The target was a DUF493 domain-containing protein from an unclassified Bacteroidota.

Target sequence: MESKSLDYNNLLFHLVKDFSWPNEYMFKFIVPFDVSSLNELKALFHSKAKVSHRESKNGKYISLTALQIMENPDEVIEIYLKAEKIKDIIAL

Starting nanobody, numbered sequentially rather than by an antibody scheme: QVQLVESGGGLVQAGGSLRLSCAASGRTSSVYSYGWFRQAPGKERDIVAAILTKTGVTYYADSVKGRFTISRDNAKNTVYLQMNSLKPEDTAVYYCNALYTDGLKGRSAQSWGQGTQVTVSS

A model of the two together, with the target as the first chain:
């Protein structure tokens, strides 16, 4: 199955143009349902981040939402780059 | 608080190459993005390329993809624009730009250089 990468060219343009900084940024990710993937994903966020997750109806996936204060677009992009290393992750 | 000085512009024939430099000074540690913009006579200033200072992620306008490359020398606080396969349509004044967060106001602030002329003859 093809790994899905974000279009960082378009993302960077939008982060610079459409946001002010600092900003409480909402991340949404989907990972396969396993403890290792969930733990890797949770580790990307600061302890003060507002993190929630839920299992998909069929139990195959976990959907994670994180709200975290981000200082600038570079820090947002850094989280997406780290997340890409997680197997079969999808960024929303 | 960030000063930017461009250099490297000039006259070049179509198909040629130029490398622009932008030397940054002042509070450069607060900069999160450097960029190159250009303005042709009678036109708006348009973004050409940008680079993030921490991740190194880049942006290119569609009109320059595959021909232009933005890069940094972190030790020299210098940003470059390598321009290859130049076309007459690339003729413009090129400006260096720096973006930084204005602390508690929660919005970007920016600095601009004075610009360097690039002229591409057919």
């Amino acid at each position: 199955m093809e790994s899905k990468s974000l279009d960082y060219n378009n993302l960077l343009f939008h982060l610079v143009k459409d946001f002010s900084w600092p900003n409480e940024y909402m991340f949404k990710f989907i990972v396969p349902f396993d403890v290792s993937s969930l733990n890797e994903l949770k580790a990307l966020f600061h302890s003060k981040a507002k993190v929630s997750h839920r299992e998909s109806k069929n139990g195959k996936y976990i959907s994670l939402t994180a709200l975290q204060i981000m200082e600038n677009p570079d820090e947002v992009i850094e989280i997406y780059l780290k997340a890409e290393k997680i197997k079969d992750i999808i960024a929303l | 608080q960030v000063q930017l000085v461009e250099s490297g512009g000039g006259l070049v024939q179509a198909g040629g190459s130029l490398r622009l430099s932008c030397a940054a000074s002042g509070r450069t540690s607060s900069v999160y993005s450097y960029g190159w913009f250009r303005q042709a006579p009678g036109k708006e200033r348009d973004i050409v390329a940008a680079i993030l200072t921490k991740t190194g992620v880049t942006y290119y306008a569609d009109s320059v993809k595959g021909r232009f490359t933005i890069s940094r020398d972190n030790a020299k606080n210098t940003v470059y624009l390598q321009m290859n396969s130049l076309k007459p349509e690339d003729t413009a004044v090129y400006y260096c730009n720096a973006l930084y967060t204005d602390g508690l106001k929660g919005r970007s602030a920016q600095s601009w250089g004075q610009g360097t002329q690039v002229t591409v003859s057919s």

All structures and binding outcomes here were computed, not measured.

The first mutant was T58L+G103L. Binder Thr58, in CDR2, grazed the target's Asn9 and Leu12, while Gly103, in CDR3, had no lasting contact. Computed binding went down, and the starting design remained the incumbent. The model could not place the mutant reliably, so neither leucine's contacts could be read.

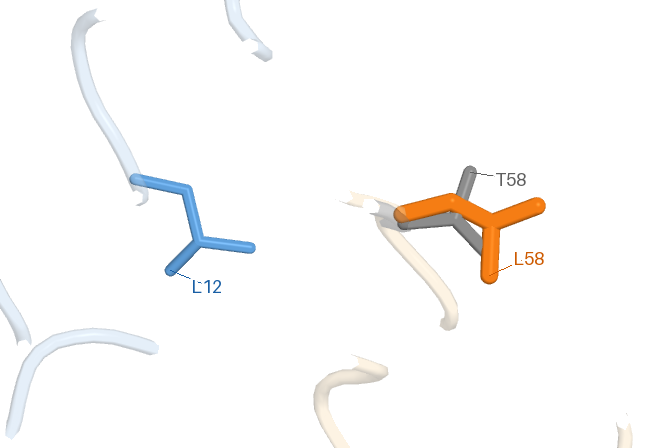
T58L beside target Leu12, with the old side chain gray, the new one orange and target residues blue. Dashes in these pictures mark polar contacts in a single prediction; some don't hold up in repeat predictions, and the text doesn't count them.

L99I+G106P changed CDR3, where Leu99 rested on the target's Val16 and Gly106 brushed its Trp21 and Pro22. This mutant was predicted to bind far worse, with no dependable pose. Proline restricts the backbone and isoleucine branches close to it, so either might have distorted the loop.

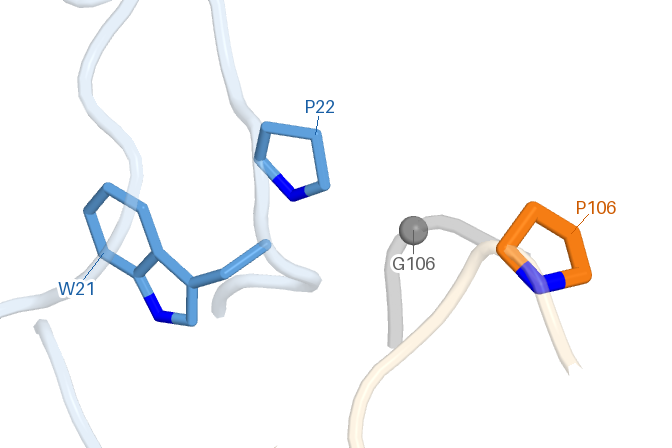
G106P near target Trp21 and Pro22.

In Y32F+R107L, the outgoing CDR1 tyrosine lay against target Asn72 and Pro73, and the CDR3 arginine just reached target Trp21. Predicted binding was reduced, and the placement became uncertain. Removing a hydroxyl and a charge may have suited this partly polar surface poorly.

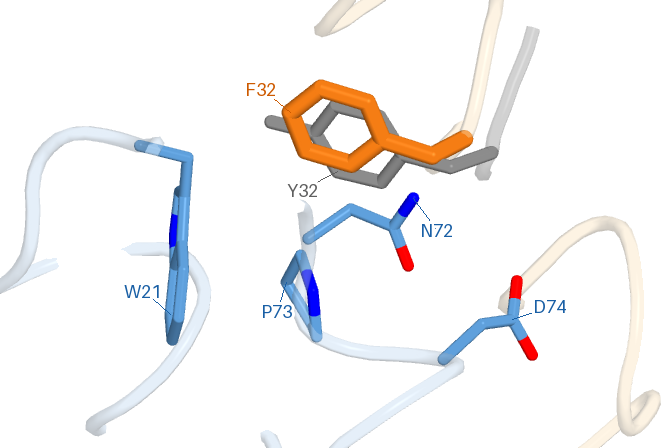
Y32F among target Trp21, Asn72, Pro73 and Asp74.

Y32H+R107Y replaced the same two residues, the tyrosine on target Asn72 and Pro73 and the arginine beside target Trp21. The calculation strongly disfavored it. With no trustworthy complex, the smaller ring at 32 and the new ring at 107 could not be judged separately.

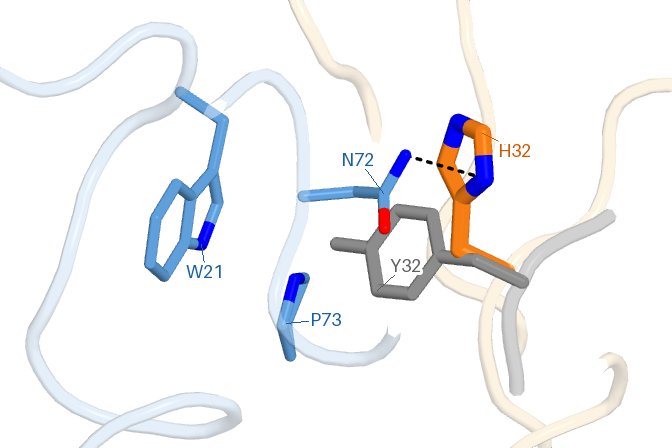
Y32H with target Trp21, Asn72 and Pro73.

Next came G56R+V57F+T101S. In CDR2, Gly56 had no regular partner and Val57 sat on target Ile77; in CDR3, Thr101 skimmed target Asn72. Computed binding went up, and this mutant became the incumbent. Phe57 spread across the target's Tyr8, Ile77 and Leu81, Arg56 grazed its Asp74, and Ser101 made no consistent contact. Binder Tyr32 gained target Trp21, and binder Leu52 traded target Ile77 for Pro73. Binder Thr53 lost its backbone hydrogen bond to target Asp74, and binder Thr55 left target Leu81. Fuller coverage of a hydrophobic patch by the phenyl ring was a plausible explanation, though no substitution was tested alone.

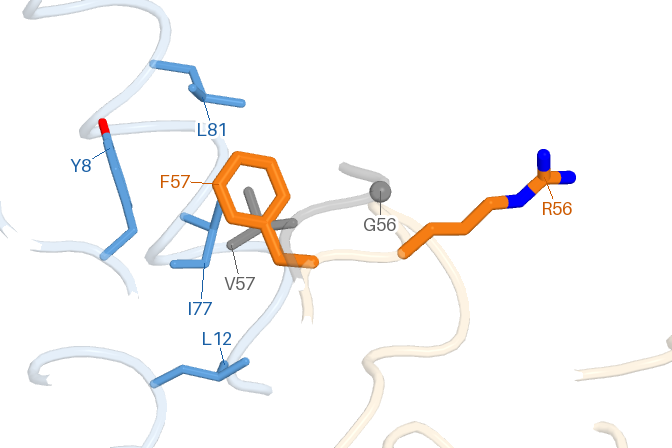
V57F and G56R with target Tyr8, Leu12, Ile77 and Leu81.

L52F+R56Y+S108R was built on that new incumbent. Its Leu52 nestled against target Leu12, Pro73 and Asp74, its Arg56 lightly met target Asp74, and its CDR3 Ser108 hydrogen-bonded to the backbone of target Trp21. Predicted binding fell sharply, leaving no credible arrangement. Larger side chains may have crowded the sites that leucine and serine had fitted.

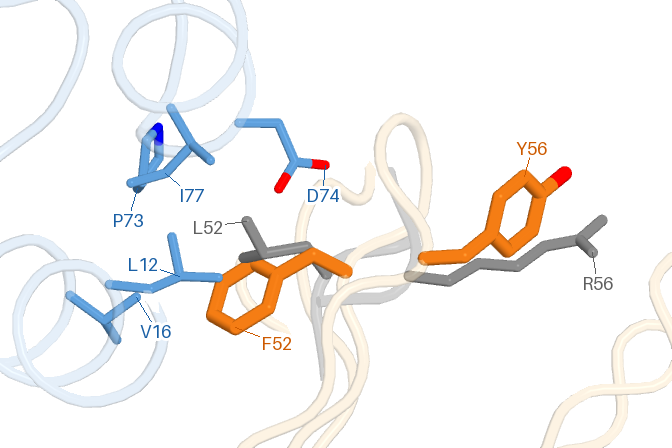
L52F and R56Y near target Leu12, Val16, Pro73, Asp74 and Ile77.

L52F+K54R again replaced the leucine on target Leu12, Pro73 and Asp74, along with CDR2 Lys54, which touched target Asp74 and Glu78 and bonded to Asp74 through the backbone. The pair was predicted to bind much worse and could not be positioned reliably. Since arginine preserved the charge, phenylalanine's bulk was the likelier cause.

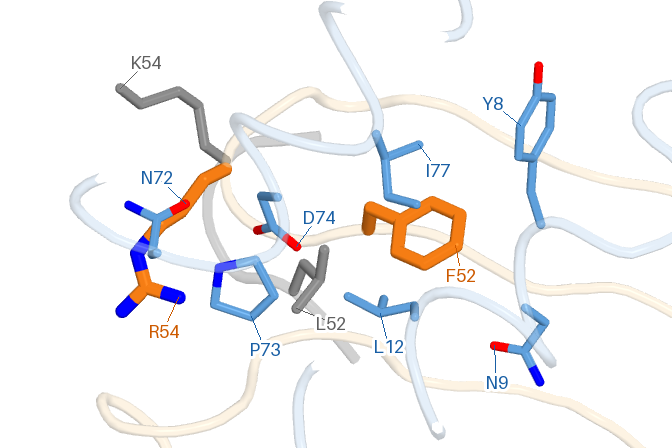
L52F and K54R near target Leu12, Pro73, Asp74 and Ile77.

Y59I+R107Q exchanged a CDR2 tyrosine lying across target Asn9, Leu12 and Phe13, and the arginine at the fringe of target Trp21 and Pro22. Computed binding dropped steeply, and the pose was unresolved. Isoleucine perhaps could not cover that helical face as a broad ring had.

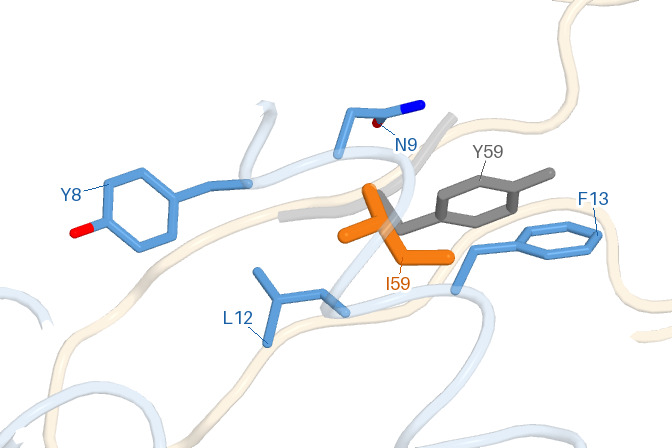
Y59I against target Tyr8, Asn9, Leu12 and Phe13.

For Y32R+A50G, the original tyrosine contacted target Trp21, Asn72 and Pro73, while CDR2 Ala50 only brushed target Leu12 and Val16. The mutant was heavily disfavored by the calculation. No clear complex emerged, but a flexible, charged chain may have replaced the ring poorly, and glycine may have loosened the binder's strand.

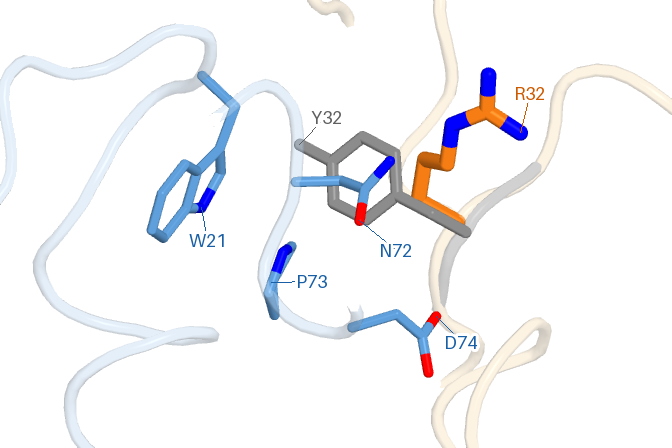
Y32R, laid onto the earlier design's pose, with target Trp21, Asn72, Pro73 and Asp74.

Y32L+L52V altered two binder residues that shared target Pro73, the tyrosine also meeting target Trp21 and Asn72, and the leucine target Leu12 and Asp74. Predicted binding was greatly reduced, with the binder's position in doubt. Shrinking both could have left gaps around the proline.

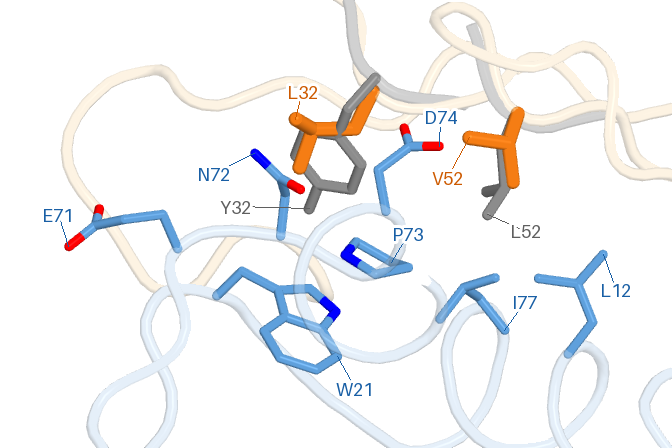
L52V and Y32L, laid onto the earlier design's pose, around target Leu12, Trp21, Asn72 and Pro73.

K54R+F57I+G106K replaced the lysine on target Asp74 and Glu78, the phenylalanine on target Tyr8, Ile77 and Leu81, and the glycine near target Trp21 and Pro22. Computed binding went far down. Although the new contacts could not be established, losing the ring over the hydrophobic patch seemed the most likely reason.

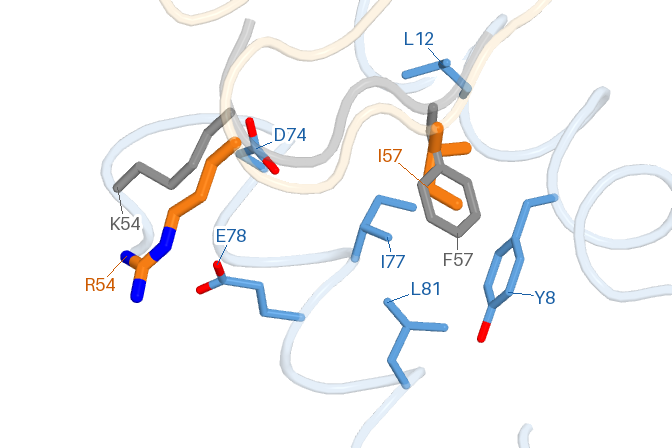
F57I and K54R with target Tyr8, Asp74, Ile77, Glu78 and Leu81.

T55W+L99W introduced two tryptophans. CDR2 Thr55 had hydrogen-bonded to target Asp74 through both backbone and side chain while touching Ile77 and Glu78, and binder Leu99 had leaned on target Val16. The calculation disfavored this by a wide margin and settled on no pose. Tryptophan removed the threonine hydroxyl and may have been too large at either site.

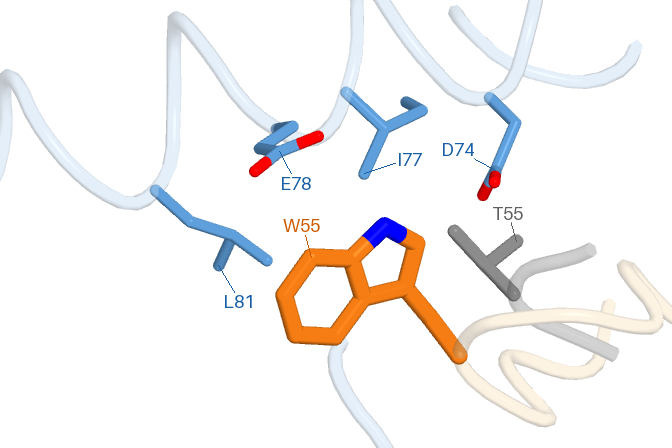
T55W beside target Asp74, Ile77, Glu78 and Leu81.

In A50P+F57T+L99M, the outgoing alanine grazed target Leu12 and Val16, the phenylalanine covered target Tyr8, Ile77 and Leu81, and the leucine met target Val16. This mutant was predicted to bind far worse, its geometry uncertain. Small, polar threonine probably matched the greasy patch badly, and proline could have disrupted the binder's strand.

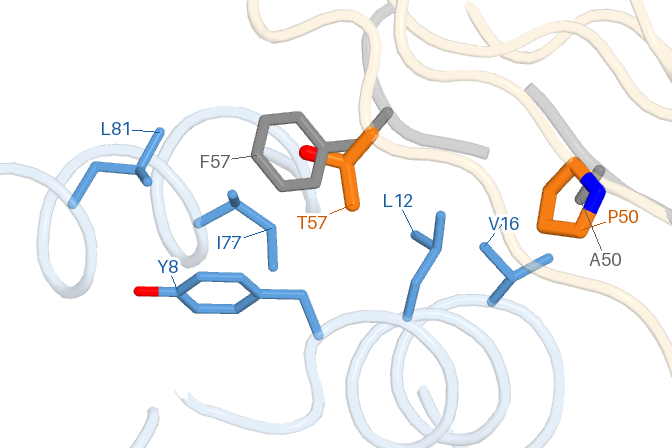
F57T and A50P with target Tyr8, Leu12, Val16, Ile77 and Leu81.

L52K+Y59F+R107Y changed the leucine on target Leu12, Pro73 and Asp74, the tyrosine on target Asn9, Leu12 and Phe13, and the arginine bordering target Trp21 and Pro22. Predicted binding suffered badly, and no reliable complex formed. Burying lysine's charge may have been costly despite the nearby aspartate, though the other substitutions could also have contributed.

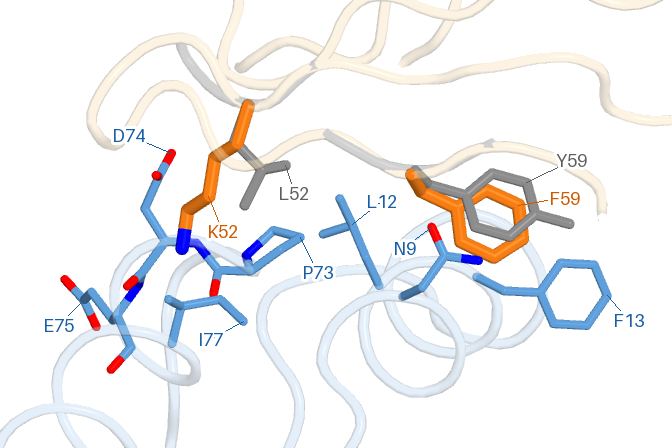
L52K and Y59F, laid onto the earlier design's pose, near target Asn9, Leu12, Phe13, Pro73 and Asp74.

Y32K+L52F+L99K replaced the tyrosine at target Trp21, Asn72 and Pro73, the leucine at target Leu12, Pro73 and Asp74, and the leucine at target Val16. Computed binding plunged, with no believable placement. Charges facing largely nonpolar partners, together with extra bulk at 52, offered several possible causes.

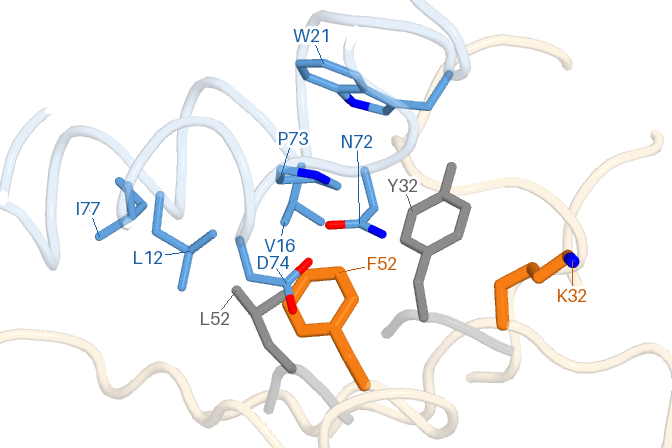
L52F and Y32K among target Leu12, Trp21, Asn72, Pro73 and Asp74.

T55A+G106Y trimmed the threonine bonded to target Asp74 and enlarged the glycine beside target Trp21 and Pro22. Predicted binding was much reduced, and the pose was again indeterminate. Alanine, like tryptophan, lacked the hydroxyl, suggesting that this hydrogen bond mattered, although neither was tested alone.

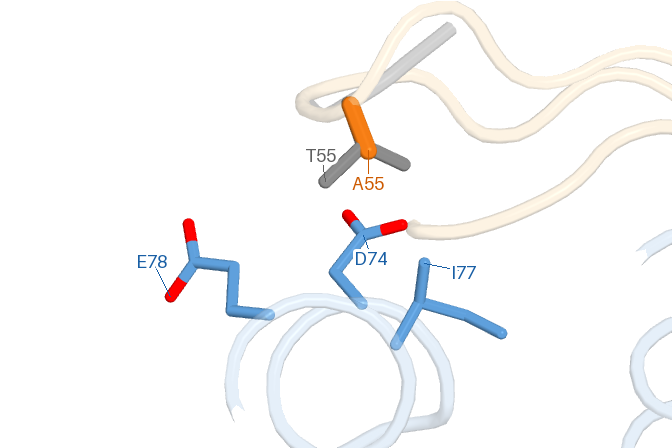
T55A beside target Asp74, Ile77 and Glu78.

Y32H+Y100T replaced the tyrosine on target Trp21, Asn72 and Pro73, plus a CDR3 tyrosine with no persistent contact. This mutant was predicted to bind better and became the incumbent. His32 kept target Asn72 and Pro73 but released Trp21, while Thr100 stayed clear. Binder Ser101 now lay against target Trp21 and hydrogen-bonded to the backbone of target Glu71, and binder Phe57 added target Leu12. The smaller side chains may have let CDR3 settle closer. Because Y32H had also appeared in a disfavored mutant, its effect probably depended on the accompanying changes.

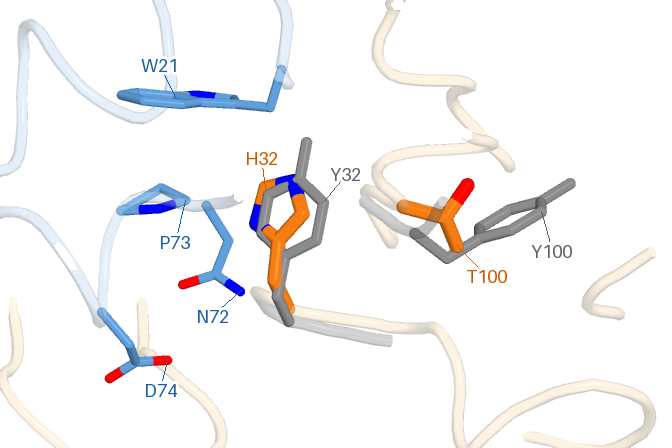
Y32H and Y100T with target Trp21, Asn72, Pro73 and Asp74.

G106K+R107E changed two CDR3 residues that now only skimmed target Ser20. Predicted binding was essentially unchanged, so the incumbent stayed. Lys106 hydrogen-bonded to the backbone of target Val16 and lay along target Lys17, while Glu107 found no stable partner. The contacts did not explain why those additions brought no gain.

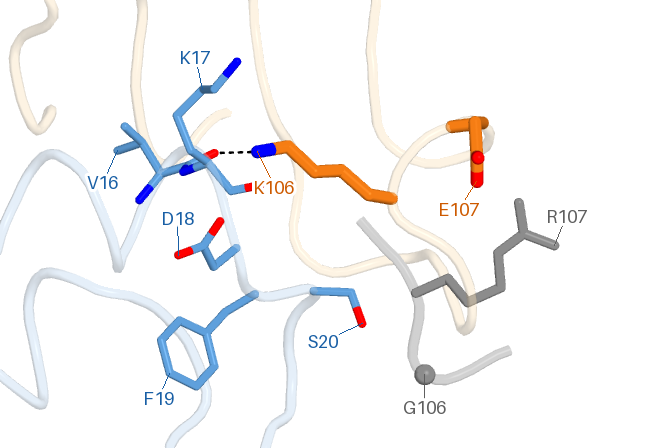
G106K and R107E, with the old binder laid onto the new pose, near target Val16, Lys17 and Ser20.

In S33T+K54R, the outgoing CDR1 serine just reached target Val16, while the lysine had its backbone bond to target Asp74 and a salt bridge with target Glu78. Computed binding went up, and both substitutions were kept. Thr33 pressed on target Val16 as binder Leu99 withdrew from it. Arg54 preserved the backbone bond and salt bridge, and binder Asp102 gained a backbone-to-backbone hydrogen bond with target Trp21. Threonine's extra methyl may have suited the valine, though its share could not be isolated. Arginine's tolerance here suggested that the earlier K54R mutants had suffered from their other substitutions.

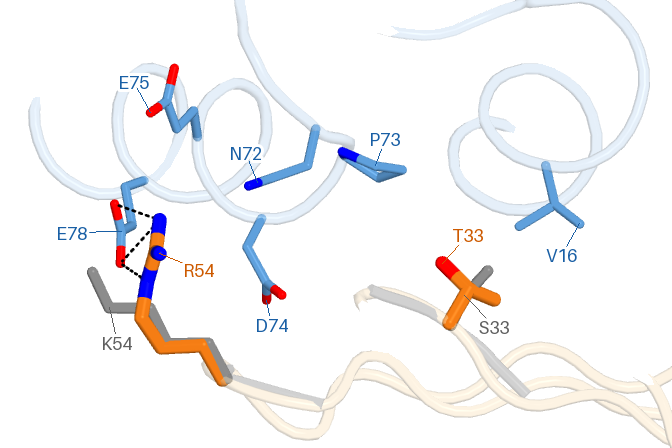
K54R and S33T with target Val16, Asp74 and Glu78.

That mutant was the best overall, carrying Y32H+S33T+K54R+G56R+V57F+Y100T+T101S. It was predicted to bind far better than the starting design, with a confidently modelled interface.

Final sequence: QVQLVESGGGLVQAGGSLRLSCAASGRTSSVHTYGWFRQAPGKERDIVAAILTRTRFTYYADSVKGRFTISRDNAKNTVYLQMNSLKPEDTAVYYCNALTSDGLKGRSAQSWGQGTQVTVSS

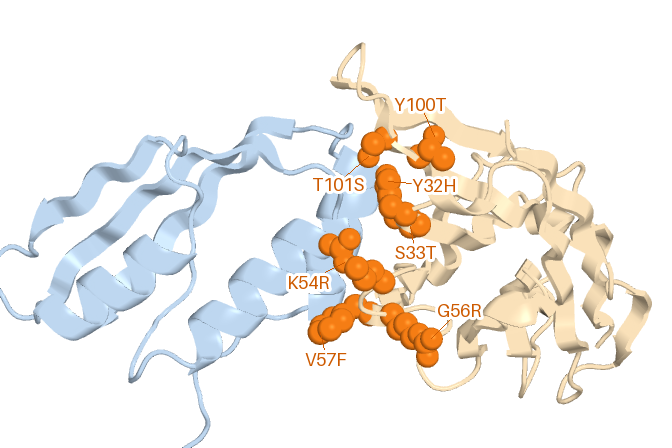
The final complex, with the target pale blue, the binder pale orange and side chains differing from the start as orange spheres.

Taken together, the predictions favored hydrophobic cover for the target's helices. This meant an aromatic ring at binder position 57 over target Tyr8, Leu12, Ile77 and Leu81, tyrosine at 59 across target Asn9, Leu12 and Phe13, and leucine at 52 against target Leu12 and Pro73. Binder Thr33 met target Val16, while framework Ile47 rested on target Phe13 and Lys17.

They also favored polar anchors: a small hydroxyl side chain at binder position 55 for target Asp74, and a positive charge at 54 for target Glu78. A compact ring at 32 and small residues at 100 and 101 accompanied a close fit to the target's loops, where binder Ser101, Asp102 and Ser108 bonded to the backbone at Glu71 or Trp21.

The calculation disfavored mutants that replaced binder Leu52 or Thr55, removed the rings at 57 or 59, put non-aromatic residues at 32, or introduced proline at 50 or 106. Because substitutions always came in groups, these preferences remained inferences about individual positions.